A tyrosine on a β-strand lies at the centre of this site on the PqqD family protein from Sphingomonadales. The starting design, a 92-residue minibinder, met it with both a strand and a helix. All structures and effects described here were computed, and none was measured experimentally.

Target sequence: MNLTDPITLSEDVVAREVGDETMLLDLASGTYFGLSTVGGRFWQFLEDGMSVTTARDRLLELFEVEAEELDADLTDLLGQLAQQGLIAVP

Starting sequence: SIKMELGILIIRAKDEAEIERVIRILRAVLAREHGEPKNMKRFDELKAAYDKEVARIKASNLSDKKKSTEIEIAGLDLLAHIYVLMRKAAAQ

Backbone model:
Amino acid sequence: MNLTDPITLSEDVVAREVGDETMLLDLASGTYFGLSTVGGRFWQFLEDGMSVTTARDRLLELFEVEAEELDADLTDLLGQLAQQGLIAVP
Amino acid sequence: SIKMELGILIIRAKDEAEIERVIRILRAVLAREHGEPKNMKRFDELKAAYDKEVARIKASNLSDKKKSTEIEIAGLDLLAHIYVLMRKAAAQ
């Protein structure tokens, strides 16, 4: 997946934030996912309605990471989320 | 089962028995890696709150399907708190 692809979040996913950590539950599969701190914040931004690129820009402001490193990590994360059925391209 | 793939913790638990097995595994890991009494007490408090919530859901008038969903959500709350507990314990 590319960072510019439009995405939709699964309506079957429930999220819980505790401190800086995020856990997801996919009600369709009964699978729980523990995200990294950066990944959890990314998911929250998407739930808030941000595009992938807007969320990515916000993460660059919040975390001391190189843009190329973040872009690679988000691309991998998006691929994993899609593989697990938590997001889709419309 | 419990897996770590590309920085994502993945726990598959299709029913109450499987989530209970996962909880027991996580308790054993916590006890082995960071088994200070404070950590084990906190874990057991979180488990007790989950058990109480599950009992409440089972005693309710909800349909069987809604009970199953609410129990999964209670499991989410528990696992999120355990995840934080384990992360904080590892950082100390």

The binder's second strand paired with the target's, forming backbone hydrogen bonds from L9, I11 and A13 to target G34, Y32 and G30, respectively. Its third helix covered target M23, L25 and Y32 and made salt bridges to target R16 and E21. Each variant was made from the best design so far, called the template, and compared with it.

## R12->P

Proline in place of binder R12 was predicted to weaken binding. The arginine had rested against target T31, and the variant could not be placed reliably. Proline lacks an amide hydrogen and restricts the backbone, so it probably distorted the pairing strand.

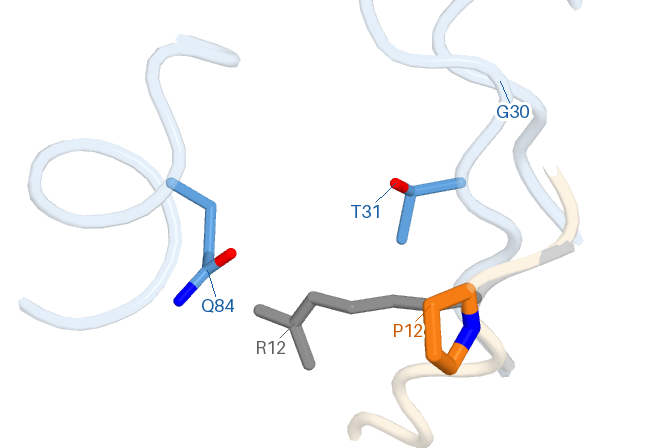
R12->P near target G30, T31 and Q84, with the old side chain gray, the new one orange and target residues blue. In every panel, a dashed line is a polar contact in that particular model; the text counts only contacts that most of the models share.

## I10->K

The predicted effect of I10->K, on the same strand, was negative. Isoleucine had packed against target F33, whereas lysine gave no dependable model of the complex. A flexible, charged side chain is plausibly a poorer partner for that aromatic ring.

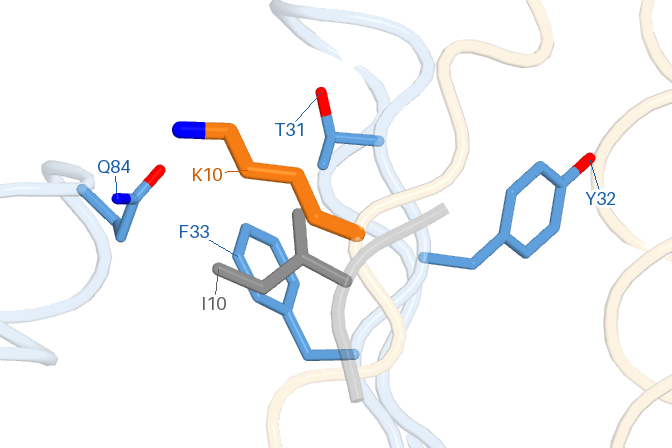
I10->K overlaid on the template's pose, beside target T31, Y32 and F33.

## E72->Y

Replacing E72 in the third helix with tyrosine was expected to hurt. Glutamate had touched target L27 while its backbone hydrogen-bonded to target Y32. The variant's binding mode was uncertain, but the large ring may have been hard to accommodate.

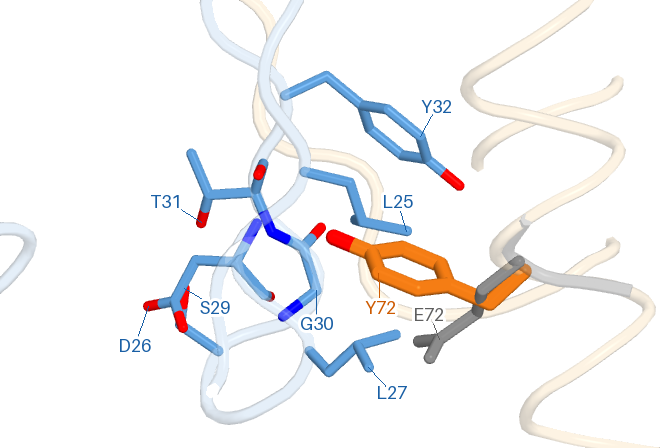
E72->Y overlaid on the template's pose, near target L25, L27 and Y32.

## I10->M

The I10->M variant was predicted to bind more weakly. Its placement was too uncertain to show whether the contact with target F33 survived. Since methionine is also nonpolar, isoleucine's β-branched, strand-favoring shape may matter as well as its hydrophobicity.

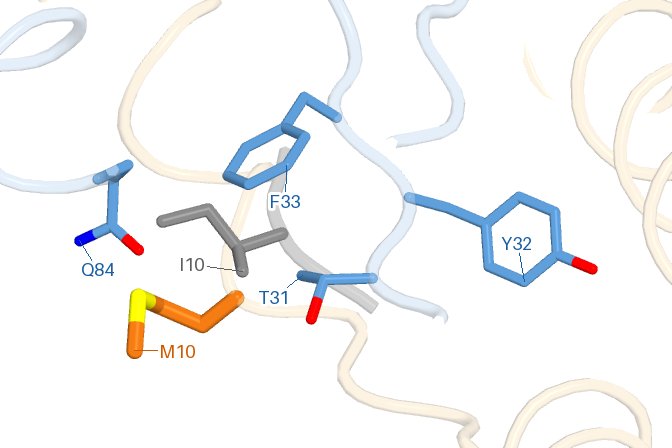
I10->M with target T31, Y32 and F33.

## V84->N

Asparagine at binder position 84, late in the third helix, had a negative predicted effect. Valine had lain against target V18 and E21, and no trustworthy arrangement emerged for the variant. A polar amide may be ill suited to the nonpolar surface of V18.

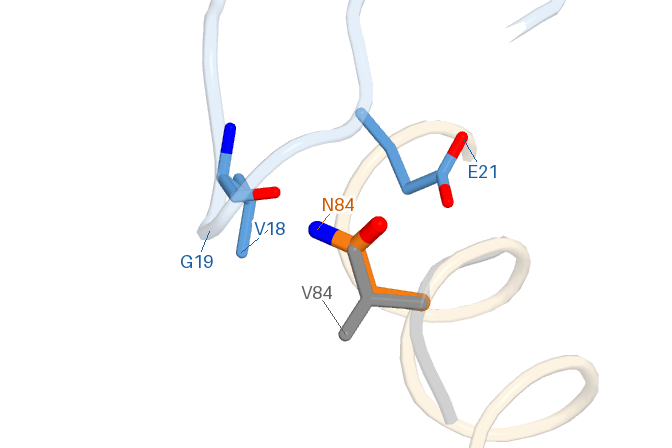
V84->N overlaid on the template's pose, beside target V18, G19 and E21.

## L9->F

With L9->F, the design was expected to be a weaker binder. L9 had paired with target G34 through its backbone, which phenylalanine could in principle also do. The bulkier ring may have disturbed that pairing, though no reliable model was available to confirm it.

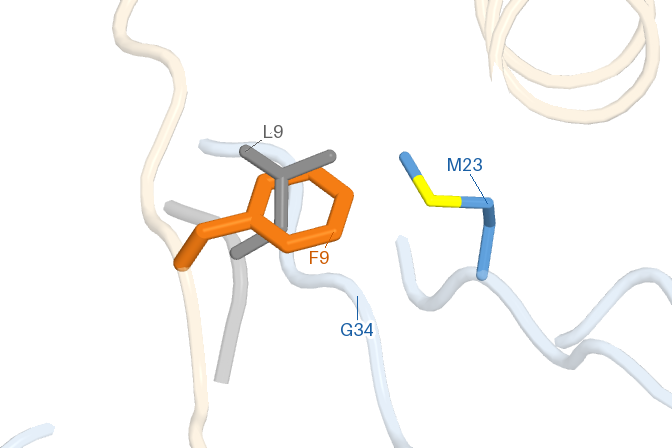
L9->F near target M23 and G34.

## K14->I

The replacement K14->I, in the loop after the pairing strand, was predicted to weaken binding. Lysine had only grazed target G30, and the variant had no well-defined position on the target. So marginal a contact does not explain the result.

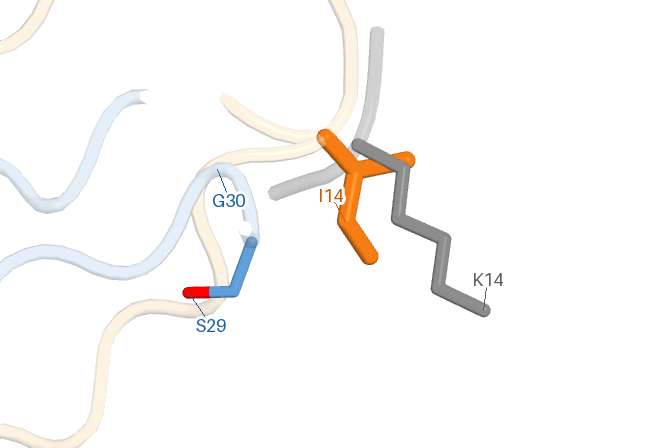
K14->I overlaid on the template's pose, next to target S29 and G30.

## V84->A

Trimming binder V84 to alanine was expected to help, and this variant became the template. Alanine kept the contacts with target V18 and E21, while binder R87 now packed against E21, its salt-bridge partner. A small, helix-favoring side chain may have let this end of the helix settle better.

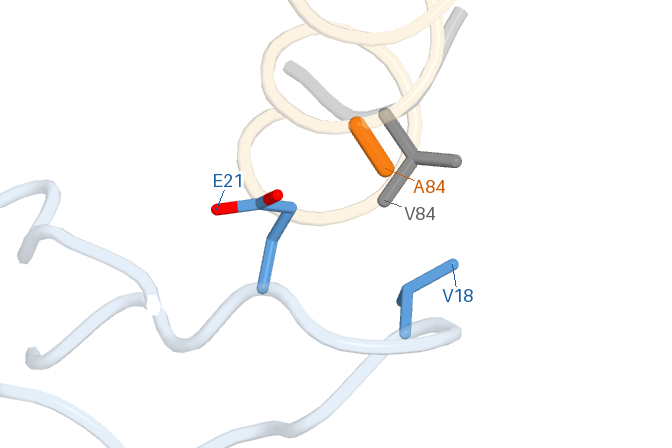
V84->A with target V18 and E21.

## E72->H

Histidine at binder position 72 was predicted to strengthen binding greatly, and it joined A84 in the template. The backbone hydrogen bond to target Y32 remained, while side-chain packing moved from target L27 to L25 and Y32. Binder I19 lost its contact with Y32. The gain may have come from exchanging a charged, strongly hydrated group for a moderately sized, less polar one beside this hydrophobic patch.

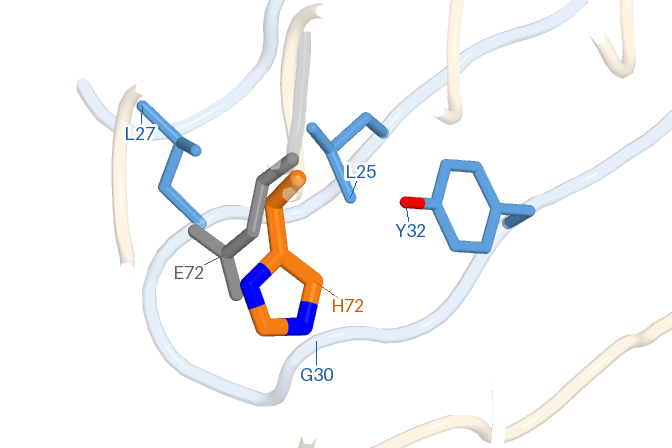
E72->H among target L25, L27, G30 and Y32.

## A13->G

The A13->G variant was expected to be a much weaker binder. Alanine had held the end of the strand through a backbone hydrogen bond to target G30, and with glycine the complex could not be modelled convincingly. Glycine can form the same bond, so its flexibility or the missing methyl group is the likelier cause.

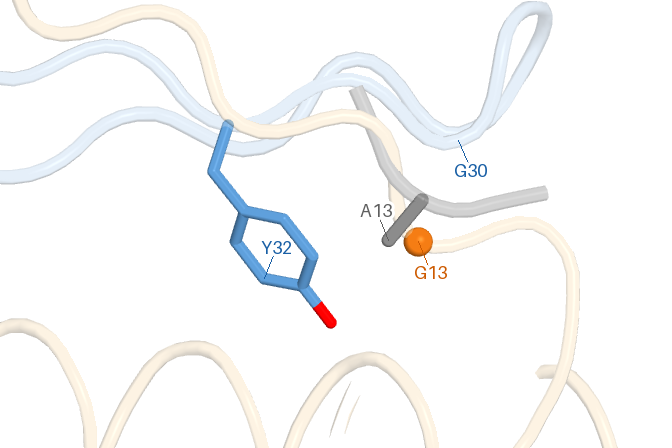
A13->G beside target G30 and Y32.

## H72->N

The predicted effect of H72->N was strongly negative. Asparagine retained the backbone hydrogen bond to target Y32 but gave up histidine's packing against L25 and Y32. Elsewhere, binder A80 gained a contact with target M23, and binder I2 lost one with target V65. A very polar amide with little preference for helices may be a poor match for this nonpolar spot.

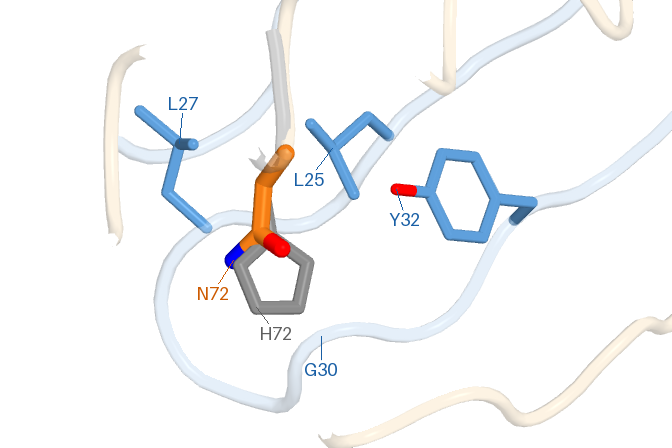
H72->N near target L25, L27 and Y32.

## L6->N

With asparagine at binder loop position 6, the design was predicted to bind more tightly, and the replacement was carried forward. In the template, leucine had only brushed target S36 and L77. Asparagine lay against target Q80 and hydrogen-bonded to it through the binder's backbone, while the contact between binder I2 and target V65 disappeared. A polar residue probably suits the surroundings of this glutamine better than a poorly buried leucine.

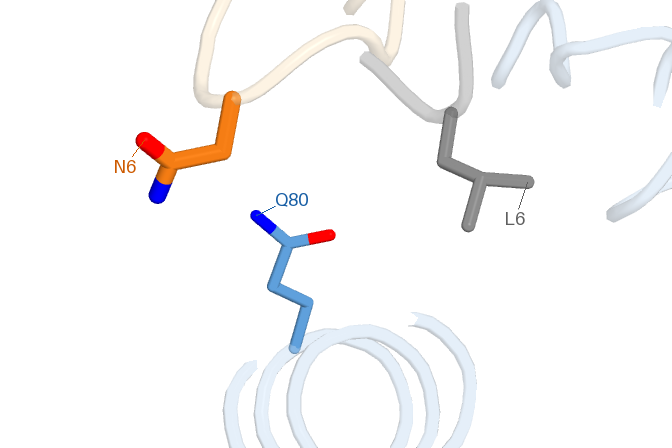
L6->N beside target Q80, with the earlier binder overlaid on the new pose.

## A80->V

Enlarging binder A80 to valine left predicted binding about the same, so the template kept alanine. Valine preserved the contact with target R16 and also reached E17, V18 and M23. Meanwhile, the backbone hydrogen bond to target Q80 passed from binder N6 to E5. There seemed to be room on this helix face, though valine's lower helix propensity may have offset the added packing.

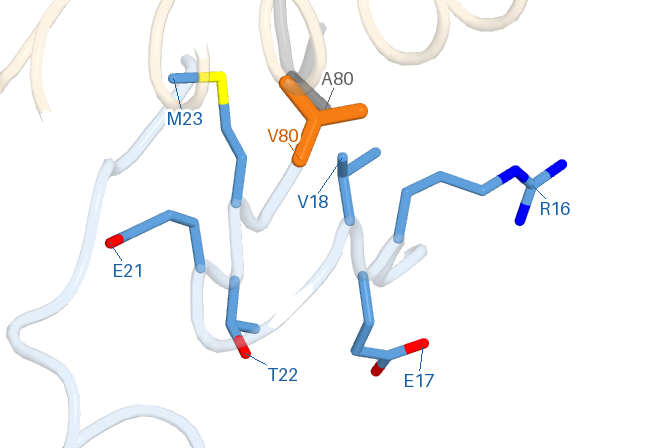
A80->V with target R16, E17, V18 and M23.

## N6->Q

Lengthening binder N6 to glutamine was expected neither to help nor to hurt, and N6 stayed. Glutamine still packed against target Q80, now hydrogen-bonding through its side chain instead of its backbone. The two amides apparently served this loop equally well.

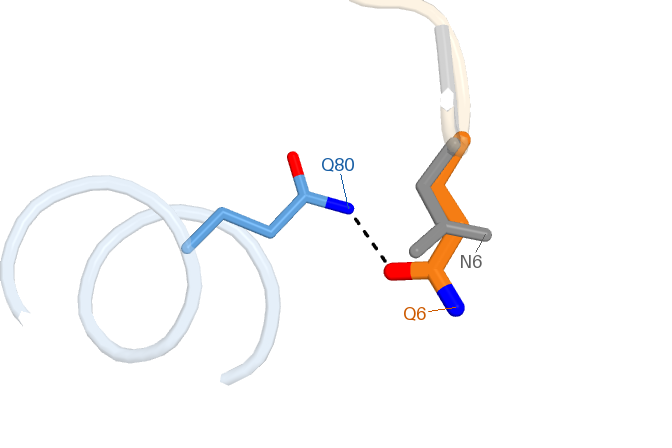
N6->Q next to target Q80.

## A13->L

Leucine at binder position 13 was predicted to weaken binding severely. Where alanine had paired with target G30, the variant yielded no credible docked structure. Together with the glycine result, this suggests that the strand's end needs a side chain but has little room for one.

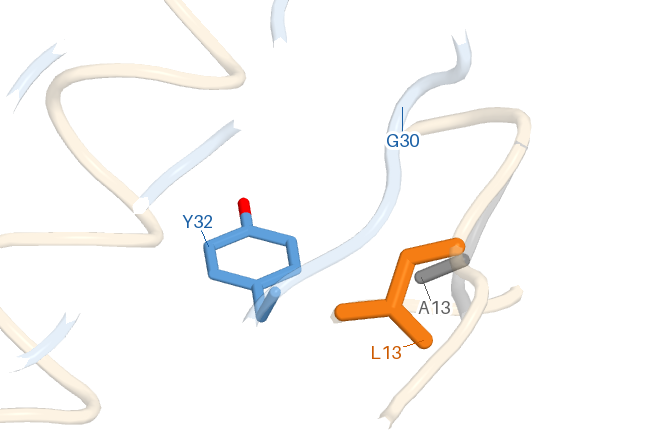
A13->L near target G30 and Y32.

## H72->V

The H72->V variant was predicted to bind about as tightly as the template, which retained histidine. Valine kept the backbone hydrogen bond to target Y32 without packing against L25 or Y32. Binder Y83 gained a hydrogen bond to the backbone of target G34, while binder N6 lost its bond to target Q80 and binder T69 its contact with target L27. Valine and asparagine gave up the same packing with very different results, so polarity may matter more here than those contacts.

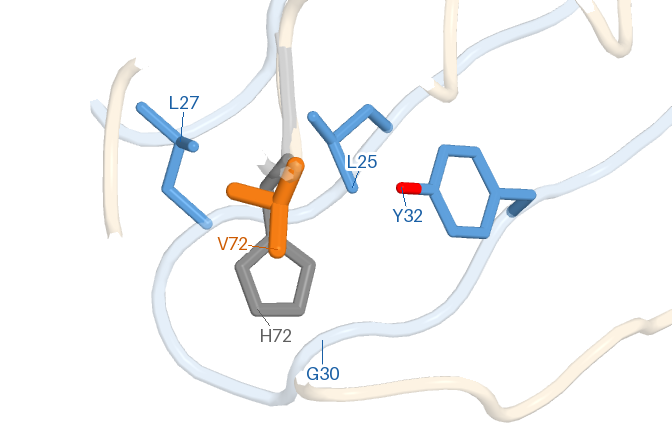
H72->V among target L25, L27, G30 and Y32.

## The final design

The best design overall carried L6->N + E72->H + V84->A and was predicted to bind far more tightly than the start, with a confidently modelled interface.

Final sequence: SIKMENGILIIRAKDEAEIERVIRILRAVLAREHGEPKNMKRFDELKAAYDKEVARIKASNLSDKKKSTEIHIAGLDLLAHIYALMRKAAAQ

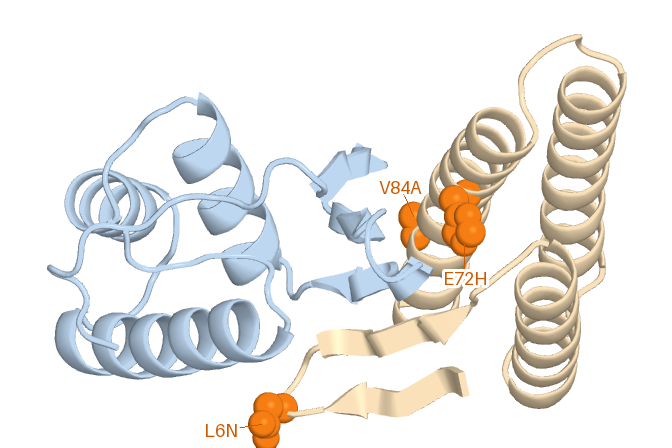
The whole final complex, with the target pale blue, the binder pale orange and side chains that differ from the start as orange spheres.

The predictions favor a binder whose L9, I11 and A13 pair with the backbone of target G34, Y32 and G30, with isoleucine at position 10 against target F33. Every replacement tried in or just after this strand was expected to hurt: phenylalanine at 9, lysine or methionine at 10, proline at 12, isoleucine at 14 and especially glycine or leucine at 13.

On the helix, the models placed nonpolar L76 and L79 over target M23 and Y32, Y83 in a hydrogen bond with the backbone of target L35, and D77 and R87 opposite target R16 and E21, although none of these was varied. At binder position 72 the predictions favor histidine or valine over glutamate, asparagine or bulky tyrosine. They accept alanine or valine at 80, prefer alanine at 84 while disfavoring asparagine there, and favor an amide side chain at position 6 beside target Q80.